Interviewer: The target is a WXG100 family type VII secretion target from Lachnospiraceae.

Target sequence: MSRIDIDLQRALRQADQIDGLAGQLEKLAGNRLGTSLQNLSAGWKGESAGLYCEKGNRLAGNMAQTARNMKVTAENIRIAARRIYNAEKKAEELAKKRTYGGN

Starting minibinder: VSEELDPENPEDFERAVREAIERARRHGDDEPVEELERLLERMRRGELNPYAAELLVGGLQIMREDDPDGLRKVTKIALDFMR

Designer: All structures and binding outcomes here are computed, and none is measured.

Interviewer: What does D69W do, in the binder's helix 4?

Designer: It is predicted to be neutral. Neither version has a reliable docked arrangement, so the starting design remains the template.

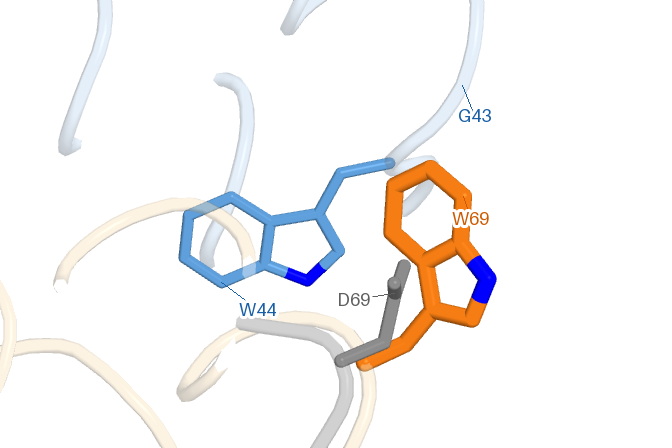
D69W near target G43 and W44, with the old side chain gray, the new one orange and target residues blue. These views use one predicted model apiece and draw its polar contacts as dashes; the text counts only contacts that most of the models share.

Interviewer: And I62A, in helix 3?

Designer: Predicted affinity decreases. With the binding geometry still uncertain, contacts cannot explain why.

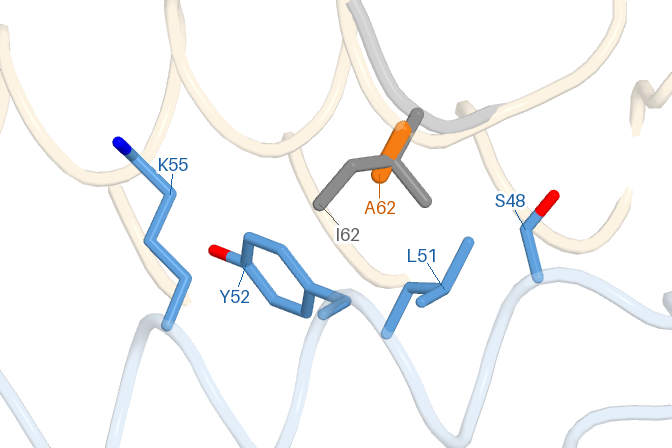
I62A beside target S48, L51, Y52 and K55.

Interviewer: What about E54H+I77L?

Designer: The pair is superior by the score and becomes the template. A credible complex emerges, with binder L77 in helix 4 resting against target S36 and L40, while H54 in helix 3 finds no consistent partner. Leucine's shape may suit that patch, but neither mutation is tested alone.

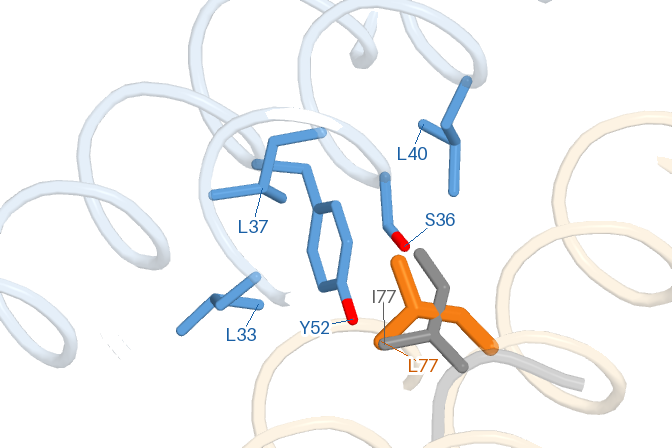
I77L among target L33, S36, L37, L40 and Y52.

Interviewer: How does I62A+F81L fare?

Designer: It is predicted to weaken binding, so the template stays. Alanine 62 keeps the backbone hydrogen bond to target S48 but loses isoleucine's packing against target S48, L51, Y52 and K55. In helix 4, position 81 trades target M63 for R32 while retaining L28 and L33.

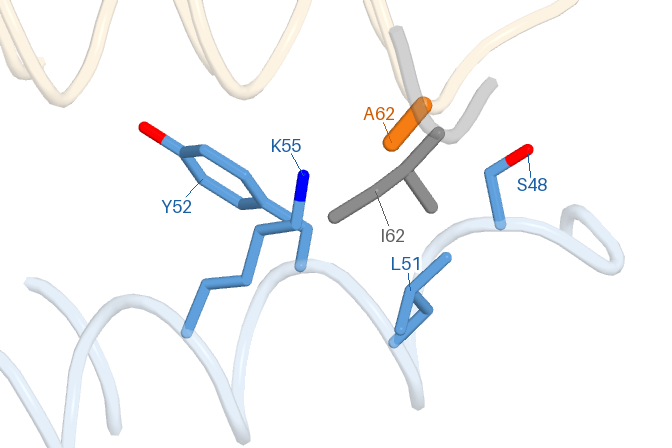
I62A with target S48, L51, Y52 and K55.

Interviewer: And F81L alone?

Designer: It is computed to be favorable and is carried forward. Leucine makes the same trade, and binder L77 now also reaches target L37. The smaller side chain may let helix 4 settle more snugly. This also points to I62A as the liability in the previous pair.

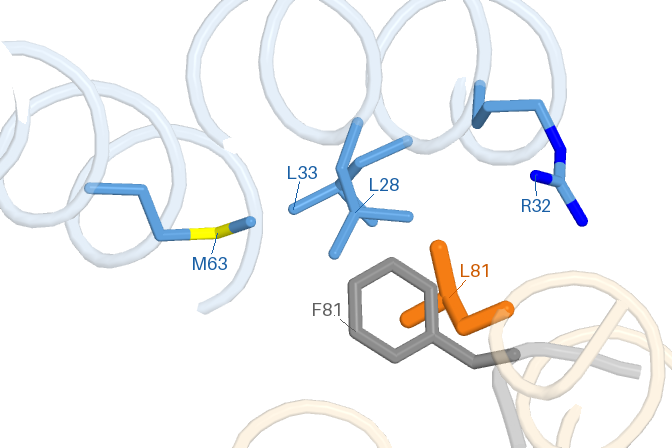
F81L near target L28, R32, L33 and M63.

Interviewer: What happens with G59K, in helix 3?

Designer: Predicted affinity decreases sharply, and the model no longer places the binder reliably. The glycine only grazes target Y52, but there may be little room for a long, charged side chain.

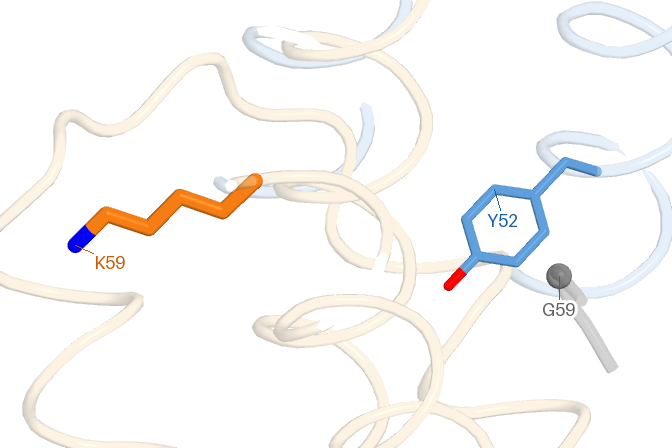
G59K near target Y52, with the variant overlaid on the template's pose.

Interviewer: And G58V, next door?

Designer: It is predicted to strengthen binding and joins the template. Glycine just brushes target Y52, whereas valine packs against both Y52 and K55, plausibly filling a gap with nonpolar surface. Binder H54 also gains contact with target L59, though binder D80 loses a backbone hydrogen bond to target R32.

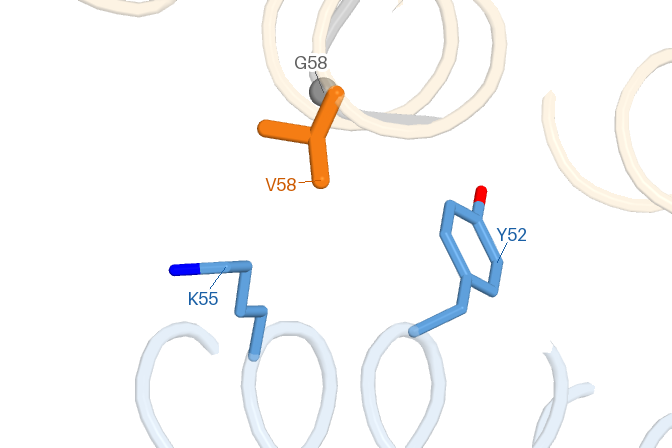
G58V beside target Y52 and K55.

Interviewer: What does L55M+D69R do?

Designer: It is predicted to be beneficial, and both mutations are kept. In helix 3, methionine retains leucine's backbone hydrogen bond to target Y52 and its packing on Y52 and L59, exchanging L33 for G56. Aspartate 69 only skims target G43, W44 and K45, while arginine hydrogen-bonds to the G43 backbone. Methionine's flexibility or arginine's reach could explain the gain, which comes despite lost hydrogen bonds from binder I62 to target S48 and binder D67 to target W44.

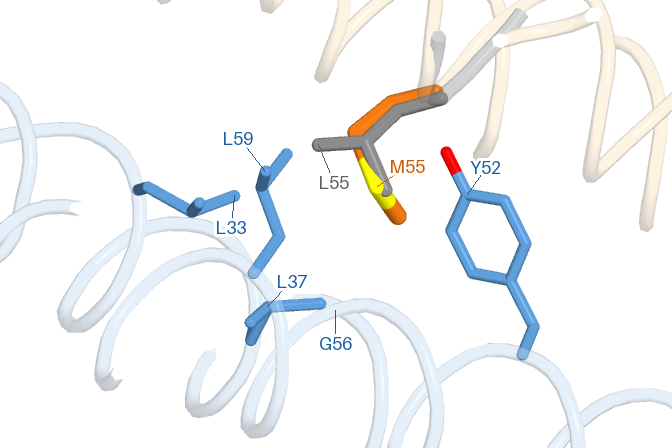
L55M among target L33, L37, Y52, G56 and L59.

Interviewer: How about V58L?

Designer: Predicted affinity is essentially unchanged, so valine stays. Leucine covers the same target residues, Y52 and K55. The two hydrogen bonds just lost return, but binder I62 leaves target K55. Either aliphatic side chain seems adequate.

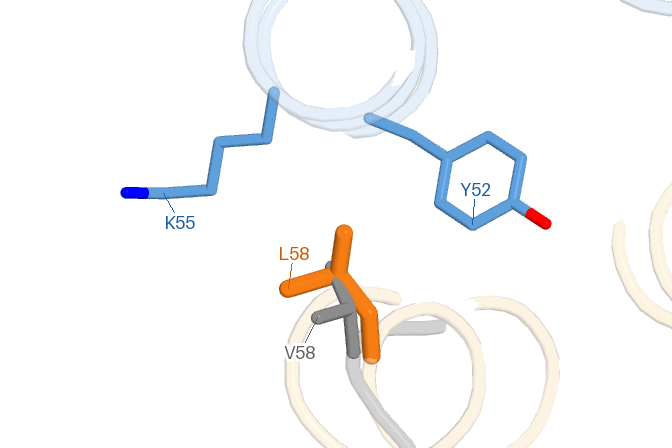
V58L beside target Y52 and K55.

Interviewer: And M55A+V74G?

Designer: This candidate is far inferior by the score, with no dependable docking. In the template, M55 lies against target Y52, G56 and L59, and V74 in helix 4 against target W44 and Y52. Trimming both probably hollows out the interface, and glycine may also destabilize the helix.

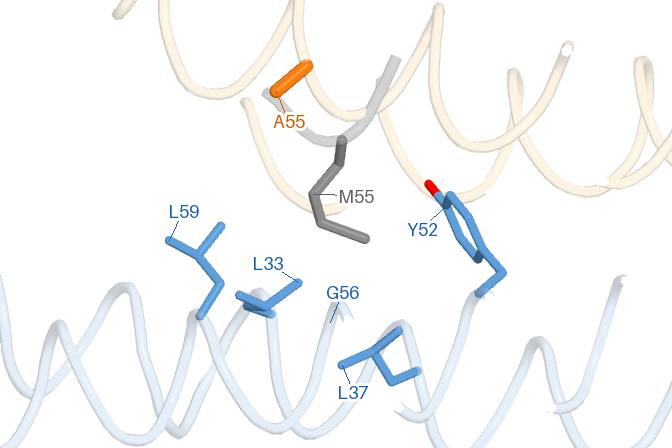
M55A overlaid on the template's pose, with target L33, L37, Y52, G56 and L59.

Interviewer: What comes of M63F+R69H?

Designer: It is computed to be strongly unfavorable. In the binder's loop, phenylalanine adds target S48 and Y52 to methionine's contact with W44, but histidine loses arginine's bond to target G43. Binder K73, V74 and D80 also lose contacts with target G43, W44 and S36, respectively. The bulky ring may displace helix 4, or the shorter histidine may fail to anchor it.

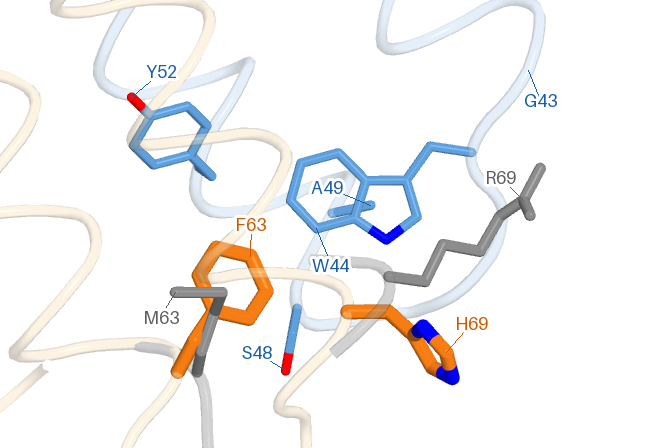
M63F+R69H near target G43, W44, S48, A49 and Y52.

Interviewer: And D67L+G70H?

Designer: It is predicted to be highly deleterious, and the binder's placement becomes uncertain. Loop residue D67 and helix 4 residue G70 each lightly touch target W44. Histidine may crowd that tryptophan, or the loop may need its polar aspartate.

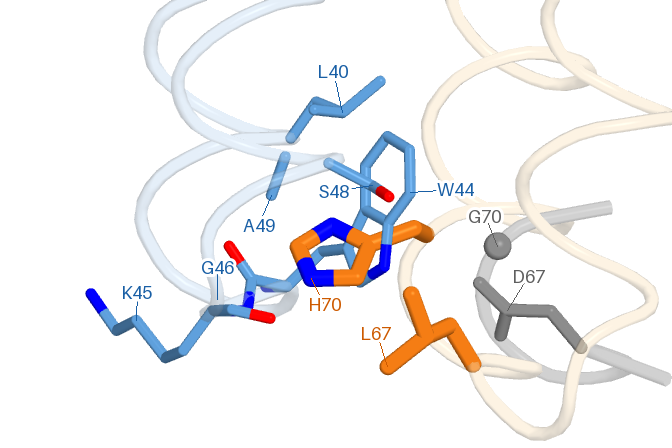
D67L+G70H overlaid on the template's pose, near target L40, W44, K45, G46, S48 and A49.

Interviewer: What about Y51L+L81F?

Designer: Predicted affinity decreases. Binder Y51 in helix 3 spans target L25, L28, L59 and M63, whereas leucine reaches only L28. Phenylalanine 81 keeps the same partners as leucine. Binder D80 regains its backbone bond to target R32, but binder M55 and L77 lose target L59 and L33, respectively. Losing the broad tyrosine ring probably hurts, though this candidate also undoes a favorable mutation.

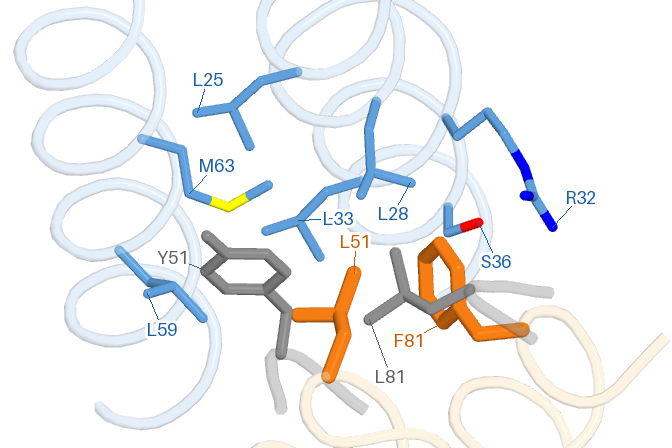
Y51L+L81F among target L25, L28, R32, L33, S36, L59 and M63.

Interviewer: How does R69F+L77F compare?

Designer: It is predicted to weaken binding greatly. Phenylalanine 69 lies against target G43 and W44 but cannot supply arginine's hydrogen bond. Phenylalanine 77 swaps target L40 for Y52, keeping L33, S36 and L37. Binder M55 and D80 gain contacts, while binder I62 loses target K55 and binder L81 loses target R32. The rings may force a poorer fit, but their effects cannot be separated.

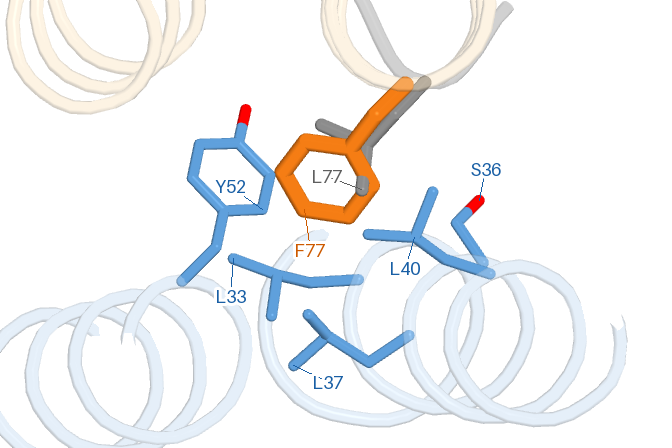
L77F among target L33, S36, L37, L40 and Y52.

Interviewer: And G59A+L77A?

Designer: It is much inferior by the score and yields no trustworthy complex. Alanine is likely too short to replace leucine against target L33, S36, L37 and L40. Even a methyl group at binder position 59 might also crowd target Y52.

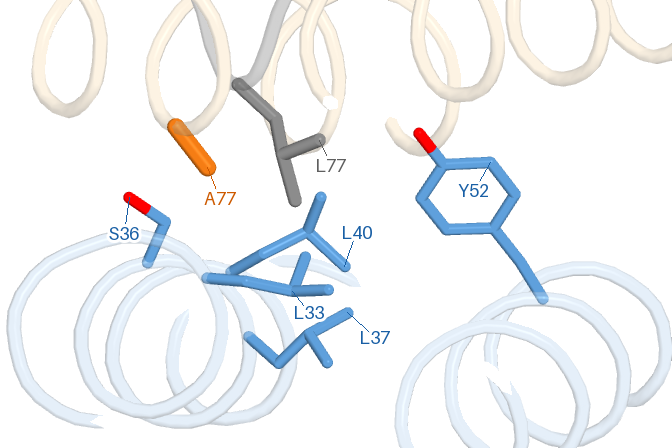
L77A overlaid on the template's pose, with target L33, S36, L37, L40 and Y52.

Interviewer: What does K73I do, in helix 4?

Designer: Predicted affinity decreases steeply, and no reliable binding geometry remains. Lysine lies along target L40, G43 and W44. Its flexible chain can plausibly pack there while leaving its charge in water, which short, branched isoleucine cannot mimic.

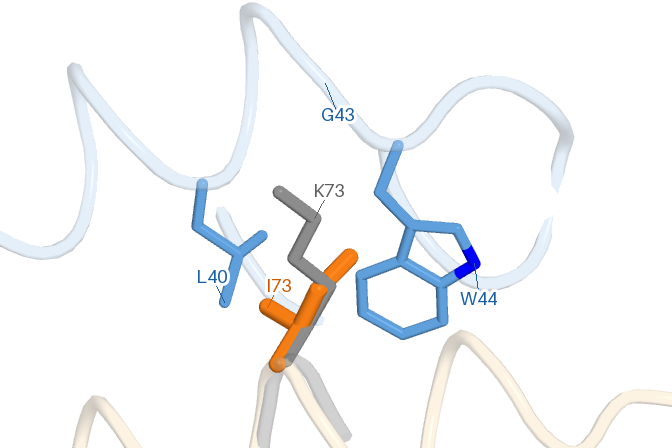
K73I overlaid on the template's pose, near target L40, G43 and W44.

Interviewer: Which design is best overall?

Designer: The template carrying E54H+L55M+G58V+D69R+I77L+F81L. It is far superior to the start by the score, and its interface is predicted with confidence.

Final sequence: VSEELDPENPEDFERAVREAIERARRHGDDEPVEELERLLERMRRGELNPYAAHMLVVGLQIMREDDPRGLRKVTKLALDLMR

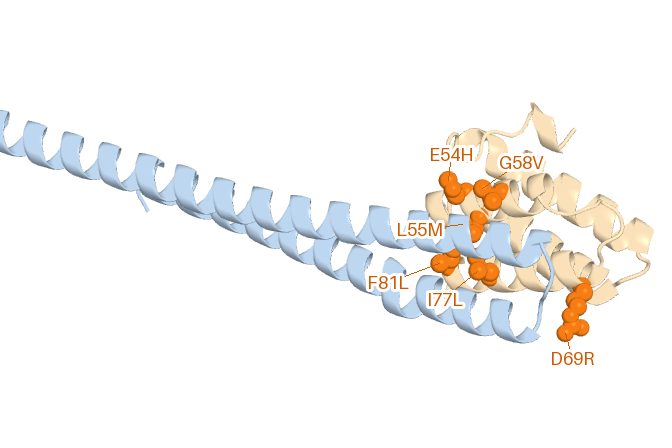
The final complex, with the target pale blue, the binder pale orange and side chains that differ from the start as orange spheres.

Interviewer: What does this target want from a binder?

Designer: The predictions favor two helices presenting well-fitted, largely nonpolar side chains. On binder helix 3, that means a broad aromatic at 51 for the target's leucine-rich patch, then methionine at 55, valine or leucine at 58 and isoleucine at 62 around target Y52. On helix 4, they favor leucines at 77 and 81 along the target's helix from L28 to L40. Near target G43 and W44, they favor valine at 74 and long, flexible residues, arginine at 69 and lysine at 73.

They argue against trimming the packing residues, enlarging binder G59 or G70, replacing K73 with isoleucine, and putting phenylalanine at binder positions 63, 69, 77 or 81. Several of these preferences rest on paired mutations and are therefore less certain.